Edits to a nanobody against a thioredoxin-like protein

The target is a thioredoxin-like fold domain-containing protein from the Asgard group, possibly one domain of it: MRLELLLAAPPTRRCKALEEMFKQFVSENPKLKLDIYYAGTACSIPTTRGFKKTINKTIKIPMAFINGKPIPKELHNDIEKIRAILSEEFSKGESNWDD

The starting binder is a nanobody: QVQLQESGGGLVQAGGSLRLSCAASGSISSLNSMGWYRQAPGKQRELLASIFRDGSLTYADSVKDRFTISRDNAKNTVYLQINSLKPEDTAVYYCNSILLLDDGWLIFYWGQGTQVTVSS

Predicted structure:
């Protein structure tokens, strides 16, 4: 399972909170891949196609992606619902990598 | 609203240089960054360089040795110096700005683009 975060640069308080939750989740599940991107900054790690399709628009940050699929923007302030989604997708044992 | 106007594109021979300009106008007091992207035919738009409000810079690894971003704060204008141009640099170059609102909305503003064509 690949996780991507899109955060403001510099990160807001909400960005830092979501980042901390994702880092803790990954520390408990070491097979996970987490990539963190800051808006307007260059990064050498390739993004998924789903991530690329979502950026370049008006978006609500922080934004999270599971296997290249964005978590609904309505949930951006609901870290506990996002954690529940992460746990559910992890329990499926599936991973998807967008080229 | 933010308006971005690019200039300085054109046809250039391989090994040549161009200086791209992007002037920002409108409601620009809250802009978080300005930067440059490019898009070649059949490829996705890629970030080349950005300059943030605090003056910090970022470059894509693929161009950091050849491209230089700079800013004239008095004119709200950013420049991209593009040197040692190769045919692979042929693309539409887009100016971008990023506005971050207090409620967490992140807004990307785009210019119309300027064509850079590098002939062998």
């Amino acid at each position: 399972m690949r996780l991507e975060l899109l955060l403001a640069a510099p990160p807001t308080r909400r960005c830092k909170a979501l980042e901390e939750m994702f880092k803790q989740f990954v520390s408990e599940n070491p097979k996970l891949k987490l990539d963190i991107y800051y808006a307007g900054t260059a990064c050498s790690i390739p993004t998924t196609r789903g991530f690329k399709k979502t950026i370049n628009k008006t978006i609500k940050i922080p934004m999270a992606f599971i296997n290249g699929k964005p978590i609904p923007k309505e949930l951006h302030n609901d870290i506990e619902k996002i954690r529940a989604i992460l746990s559910e997708e992890f329990s499926k044992g599936e991973s998807n990598w967008d080229d | 609203q933010v308006q971005l106007q690019e200039s300085g594109g054109g046809l250039v021979q391989a090994g040549g240089s161009l200086r791209l300009s992007c002037a920002a106008s409108g409601s620009i007091s809250s802009l978080n960054s300005m930067g440059w992207y490019r898009q070649a035919p059949g490829k996705q738009r890629e970030l080349l360089a950005s300059i943030f409000r605090d003056g910090s810079l970022t470059y894509a690894d693929s161009v950091k040795d050849r491209f230089t971003i700079s800013r004239d704060n008095a004119k709200n204008t950013v420049y991209l110096q593009i040197n040692s141009l190769k045919p692979e640099d042929t693309a539409v170059y887009y100016c971008n700005s990023i506005l971050l609102l207090d409620d967490g909305w992140l807004i990307f503003y785009w210019g119309q683009g300027t064509q850079v064509t590098v002939s062998s």

Numbering is sequential along each chain. The site includes the target's loops around Ala9 and from Ala39 to Ala42, a helix bearing Lys52 and Asn56, and a strand from Ile59 to Ile61. At the start, the binder's CDR1 and CDR2 meet the loops, while CDR3 forms backbone hydrogen bonds with the strand.

None of these binders has been made or assayed; all structures and outcomes are computed. Each variant is built on the incumbent, the best design so far, and compared with it. Edits are always to the binder.

1. Asparagine 32 to arginine is paired with isoleucine 98 to leucine. The asparagine hydrogen-bonds to the backbone of target Ala9, and the isoleucine rests against target Ala39. A predicted gain makes this variant the incumbent. The arginine lies against target Pro10 and bonds to its backbone, while the leucine keeps the Ala39 contact. Arginine's longer reach may help, though this pairing cannot separate the edits.

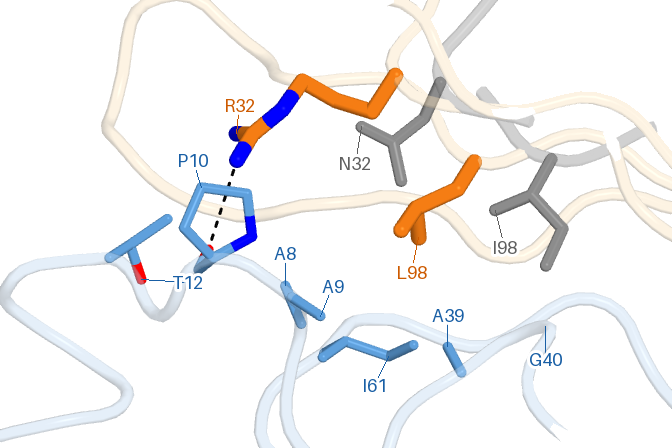
Asparagine 32 to arginine and isoleucine 98 to leucine near target Pro10 and Ala39, with old side chains gray, new ones orange and target residues blue. Each close-up shows one of several predicted models, with close polar atoms joined by dashes; a bond that most other predictions lack is treated as absent in the text.

2. Phenylalanine 52 to leucine and leucine 98 to histidine replace side chains lying against target Gly40 and Thr41, and against Ala39, respectively. The predicted loss is large. Binder Leu52 meets target Ala9 and Thr41, and His98 stays on Ala39. Losing the flat ring, or setting a polar group against alanine's methyl, may be responsible.

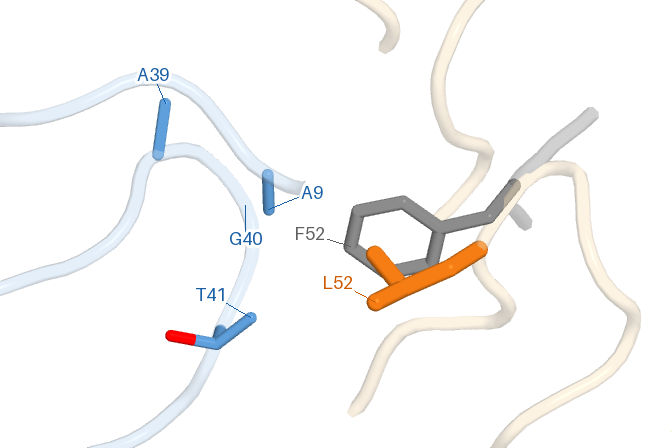
Phenylalanine 52 to leucine near target Ala9, Gly40 and Thr41.

3. Serine 50 to leucine comes with tyrosine 59 to phenylalanine. The serine hydrogen-bonds to the backbone of target Gly40; the tyrosine grazes target Ala42. A large predicted loss follows, and the binder cannot be placed reliably. Leucine's side chain cannot make serine's bond and may be too bulky here.

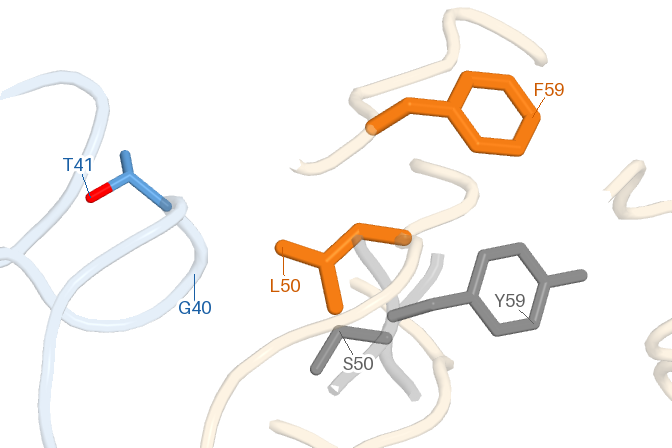
Serine 50 to leucine and tyrosine 59 to phenylalanine, with target Gly40 and Thr41.

4. The edits are isoleucine 107 to glycine and phenylalanine 108 to serine. The isoleucine contacts target Lys60; the phenylalanine covers target Ala39, Ile59 and Ile61 and pairs backbones with Ile59. Predicted binding is essentially unchanged, so the incumbent stays. The glycine only skims the strand, but the serine keeps the backbone bond and the Ile61 contact, suggesting that the ring is dispensable.

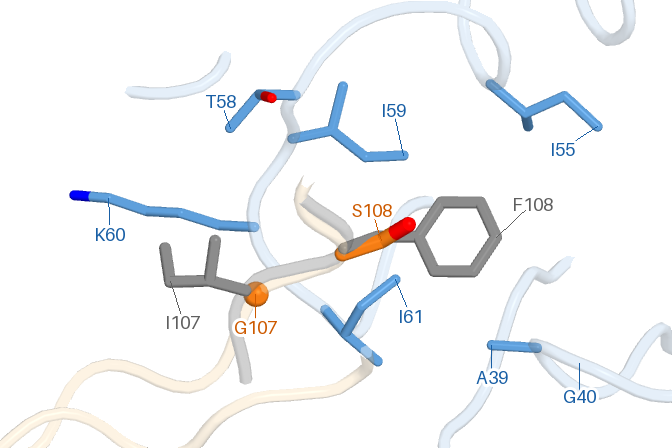
Isoleucine 107 to glycine and phenylalanine 108 to serine beside target Ile59, Lys60 and Ile61.

5. Leucine 98 to tryptophan and tyrosine 109 to phenylalanine alter residues touching target Ala39 and Thr58, respectively. The variant suffers a large predicted loss and yields no dependable model of the complex. Crowding by tryptophan is plausible, although the missing tyrosine hydroxyl could also matter.

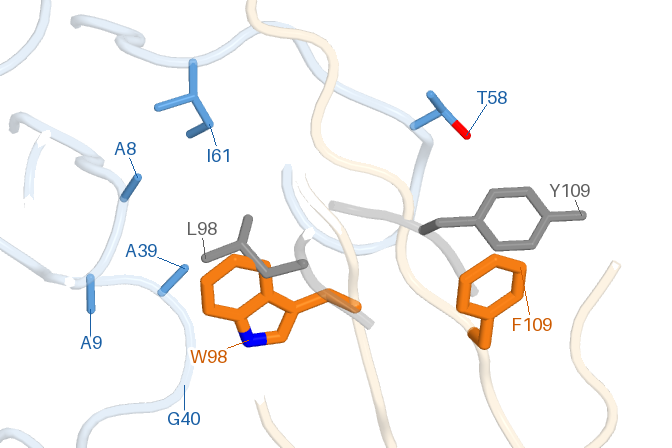
Leucine 98 to tryptophan and tyrosine 109 to phenylalanine, with target Ala39 and Thr58.

6. Serine 50 to glutamate accompanies phenylalanine 52 to methionine. The serine bonds to target Gly40, and the ring lies over Gly40 and Thr41. The result is a large predicted loss. Glutamate scarcely reaches Gly40, methionine finds no lasting contact, and binder Leu98 leaves target Ala39. These flexible replacements probably fit the loop less well than a short hydroxyl group and a rigid ring.

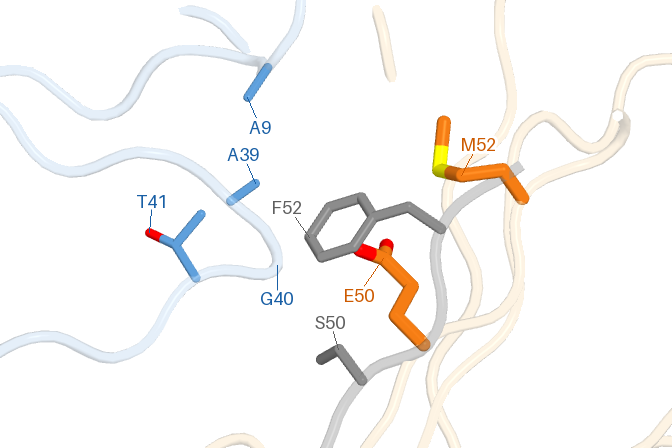
Serine 50 to glutamate and phenylalanine 52 to methionine near target Gly40 and Thr41.

7. Serine 30 to asparagine joins threonine 58 to asparagine. The serine has no regular partner on the target, and the threonine touches target Thr41. This brings a predicted gain, and both edits carry forward. Binder Asn58 keeps that contact and bonds to the backbone of target Ala42, while binder Asn30 stays unengaged. Elsewhere, binder Trp105 gains target Asn77, and binder Phe52 and Leu98 loosen from Thr41 and Ala39. The added bond is a likely cause, though neither edit is tried alone.

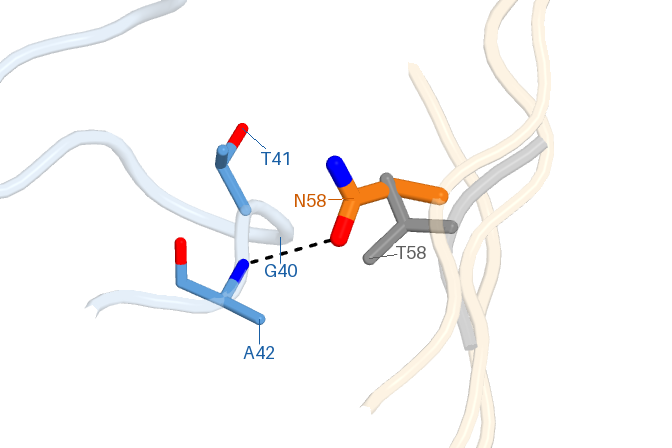
Threonine 58 to asparagine beside target Thr41 and Ala42.

8. This variant combines leucine 98 to glutamate with phenylalanine 108 to histidine. The leucine now only brushes target Ala8, Ala39 and Ile61; the phenylalanine holds its nonpolar contacts and its backbone bond to target Ile59. The predicted loss is severe. Glutamate sits against Ala39, while histidine abandons the strand to bond with target Ile55 and touch Asn56 and Lys57. A charge among nonpolar groups and the broken strand pairing could each be costly.

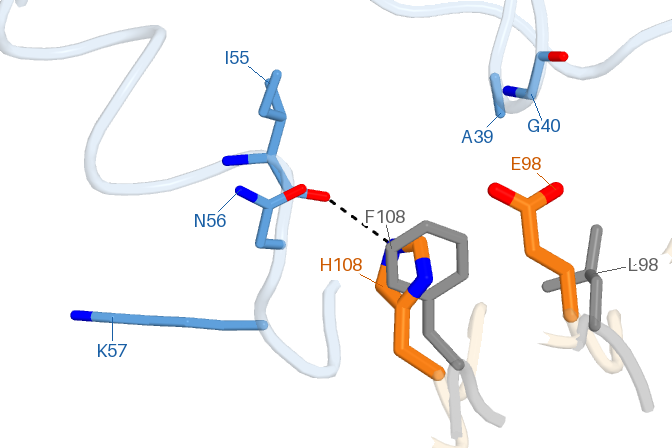
Leucine 98 to glutamate and phenylalanine 108 to histidine near target Ala39, Ile55 and Asn56, with the old binder overlaid on the new pose.

9. Tryptophan 105 to phenylalanine is coupled with leucine 106 to glutamate. The tryptophan spans target Arg14, Lys60, Ile61, Pro62, His76 and Asn77; the leucine touches target Ala8 and Ile61 and pairs backbones with the latter. The outcome is a predicted loss. The backbone bond survives and glutamate reaches target Thr12, but neither side chain rests on Ile61. Reduced nonpolar cover may outweigh a new salt bridge between binder Asp103 and target Lys60.

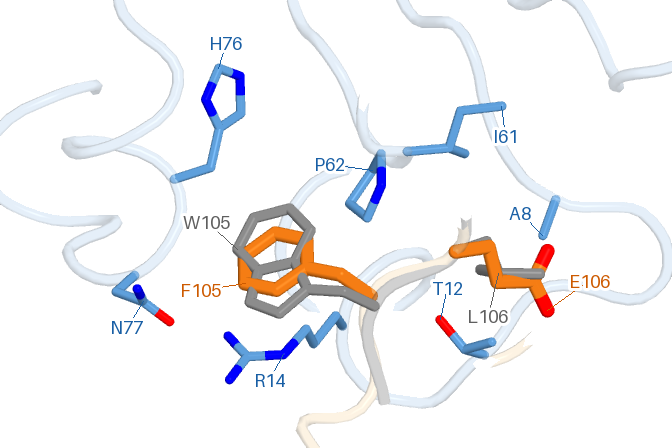
Tryptophan 105 to phenylalanine and leucine 106 to glutamate among target Ala8, Arg14, Ile61 and His76.

10. A single edit, arginine 32 to asparagine, replaces the residue that touches and bonds to target Pro10. It gives a predicted loss. The asparagine only grazes target Ala9, and the binder shifts. This isolates arginine's advantage, which probably comes from its reach to Pro10.

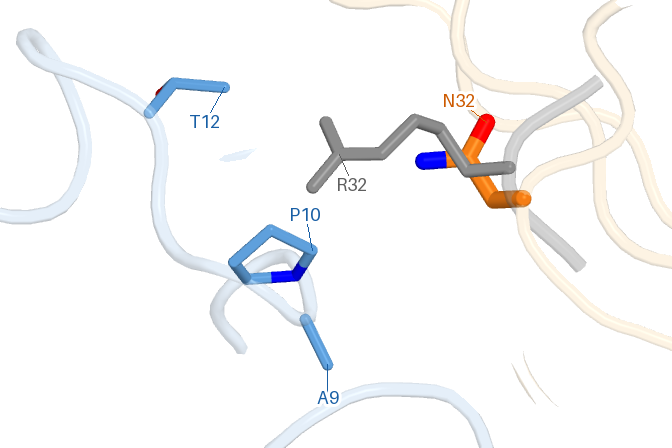
Arginine 32 to asparagine near target Ala9 and Pro10.

11. Phenylalanine 108 to serine, now alone, removes the ring from target Ala39, Ile59 and Ile61. With a predicted gain, the variant becomes the incumbent. Serine preserves the backbone bond to Ile59. Binder Phe52 and Leu98 regain target Thr41 and Ala39, although binder Trp105 loses Asn77. The smaller residue may let its neighbors settle closer, a benefit that binder Gly107 perhaps offsets in variant 4.

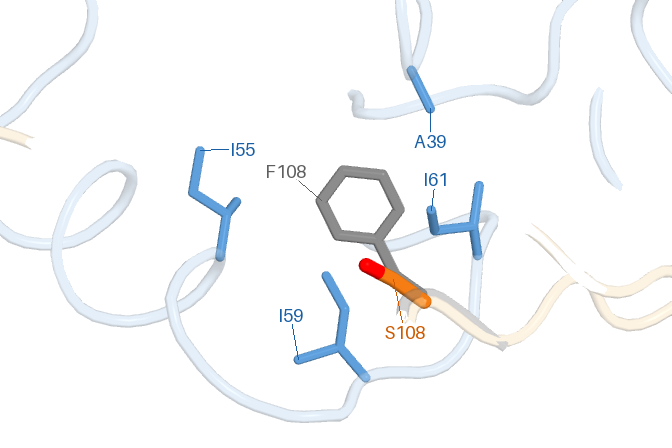
Phenylalanine 108 to serine beside target Ala39, Ile59 and Ile61.

12. Serine 56 to threonine changes a residue with no persistent target contact. The prediction stays about level, and the edit is not kept. Threonine also stays clear of the target, which may explain the indifference, though binder Ser50 and Asn58 each give up an interaction.

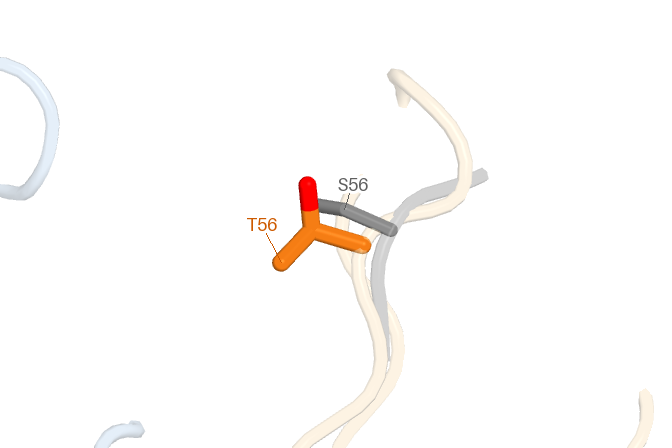
Serine 56 to threonine, with no target residue near enough to draw.

13. Tyrosine 59 to arginine comes with serine 108 to threonine. The tyrosine brushes target Ala42, and the serine pairs backbones with target Ile59. A large predicted loss results. Arginine remains marginal at Ala42, threonine disengages, and the binder shifts. Threonine's branch may disturb the strand pairing, but the arginine could share the blame.

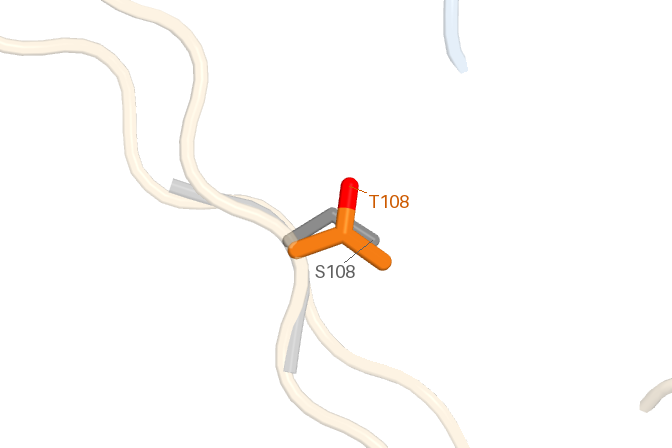
Serine 108 to threonine, with the old binder overlaid on the new pose and no target residue within drawing range.

14. Leucine 99 to valine and leucine 100 to aspartate affect one residue without stable target contact and another that skims target Thr12. Neither gain nor loss is predicted, and the incumbent stands. Contacts rearrange elsewhere, but both replacements remain peripheral, which probably explains why even a charge is tolerated.

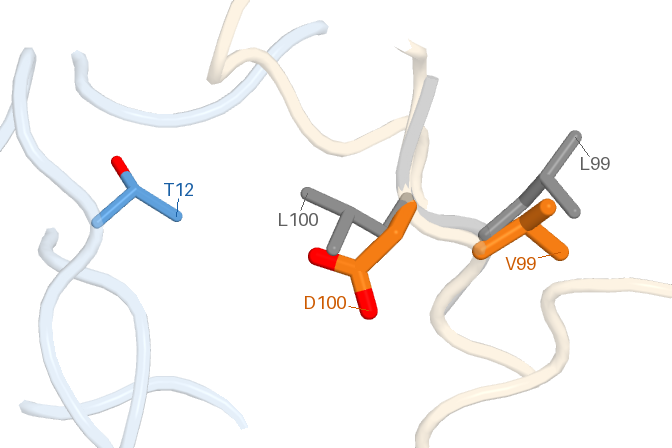
Leucine 99 to valine and leucine 100 to aspartate, with target Thr12.

15. Leucine 31 to isoleucine and methionine 34 to valine alter CDR1 residues that make no consistent target contact. The variant shows a predicted loss. Neither replacement engages the target, yet binder Leu106 and Trp110 lose packing against target Ile61 and Ile55. Direct contacts do not explain this; altered packing within the nanobody might.

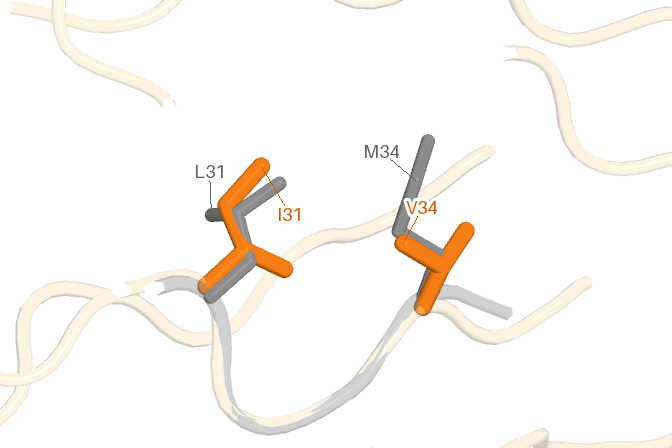
Leucine 31 to isoleucine and methionine 34 to valine, with no target residue close enough to show.

16. Glycine 104 to alanine is paired with serine 108 to histidine. The glycine lightly touches target Thr12, Arg14 and Ile61, and the serine bonds to target Ile59. A loss is predicted. In a shifted pose, alanine pairs backbones with Ile61, while histidine turns to target Ile55 and Asn56. As in variant 8, giving up the Ile59 bond is a plausible cost.

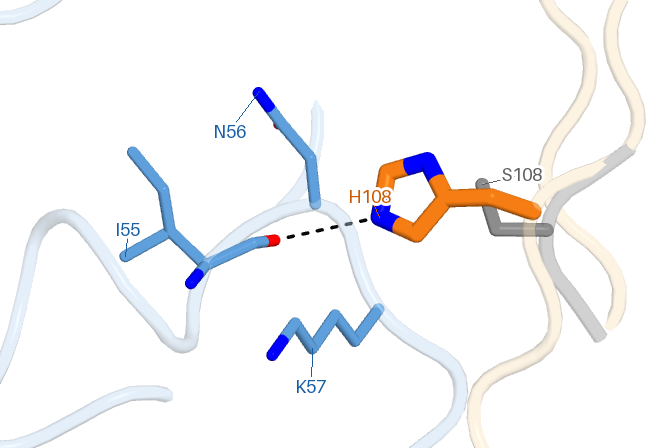
Serine 108 to histidine near target Ile55, Asn56 and Lys57, with the old binder overlaid on the new pose.

17. Serine 50 to threonine modifies a residue that touches target Gly40 and bonds to its backbone. Predicted binding holds roughly steady, and serine is retained. Threonine makes both interactions, suggesting that an extra methyl is acceptable while the hydroxyl remains.

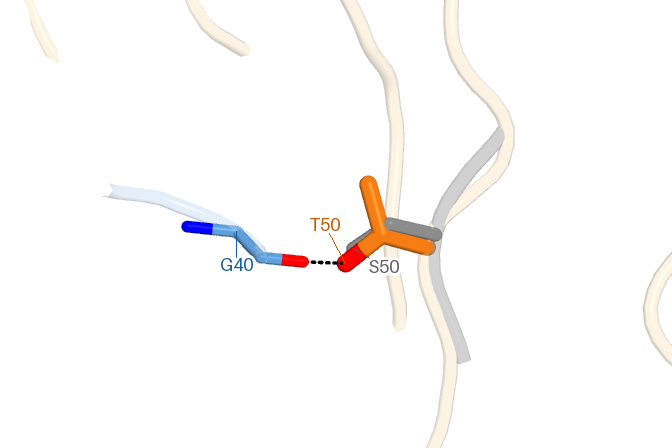
Serine 50 to threonine beside target Gly40.

The best design overall is variant 11: QVQLQESGGGLVQAGGSLRLSCAASGSISNLRSMGWYRQAPGKQRELLASIFRDGSLNYADSVKDRFTISRDNAKNTVYLQINSLKPEDTAVYYCNSLLLLDDGWLISYWGQGTQVTVSS

It carries serine 30 to asparagine, asparagine 32 to arginine, threonine 58 to asparagine, isoleucine 98 to leucine and phenylalanine 108 to serine. Together they give a large predicted gain over the start, with a confidently modelled interface.

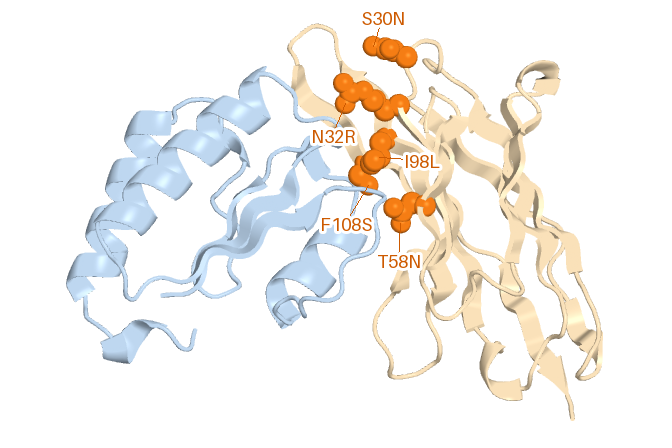
The whole final complex, with the target pale blue, the binder pale orange and side chains that differ from the start as orange spheres.

The predictions favor a binder that satisfies this target's exposed backbone. Along the strand, binder Leu106 pairs with target Ile61, and a small serine at binder position 108 pairs with target Ile59. At the loops, they favor a long arginine at 32 for target Pro10, a small hydroxyl side chain at 50 for target Gly40, and probably asparagine at 58 for target Ala42.

Nonpolar packing surrounds these bonds in the favored model: binder Phe52 over target Gly40 and Thr41, binder Leu98 against target Ala39, and binder Trp105 and Leu106 around target Ile61. The unedited framework adds support, notably Trp110 against target Ile55 to Lys57.

The cautions come from paired edits and are less certain. The predictions disfavor long side chains at binder position 50, loss of the ring at 52, bulky or polar residues at 98, a smaller ring at 105 combined with a charge at 106, and replacements at 108 that leave the strand.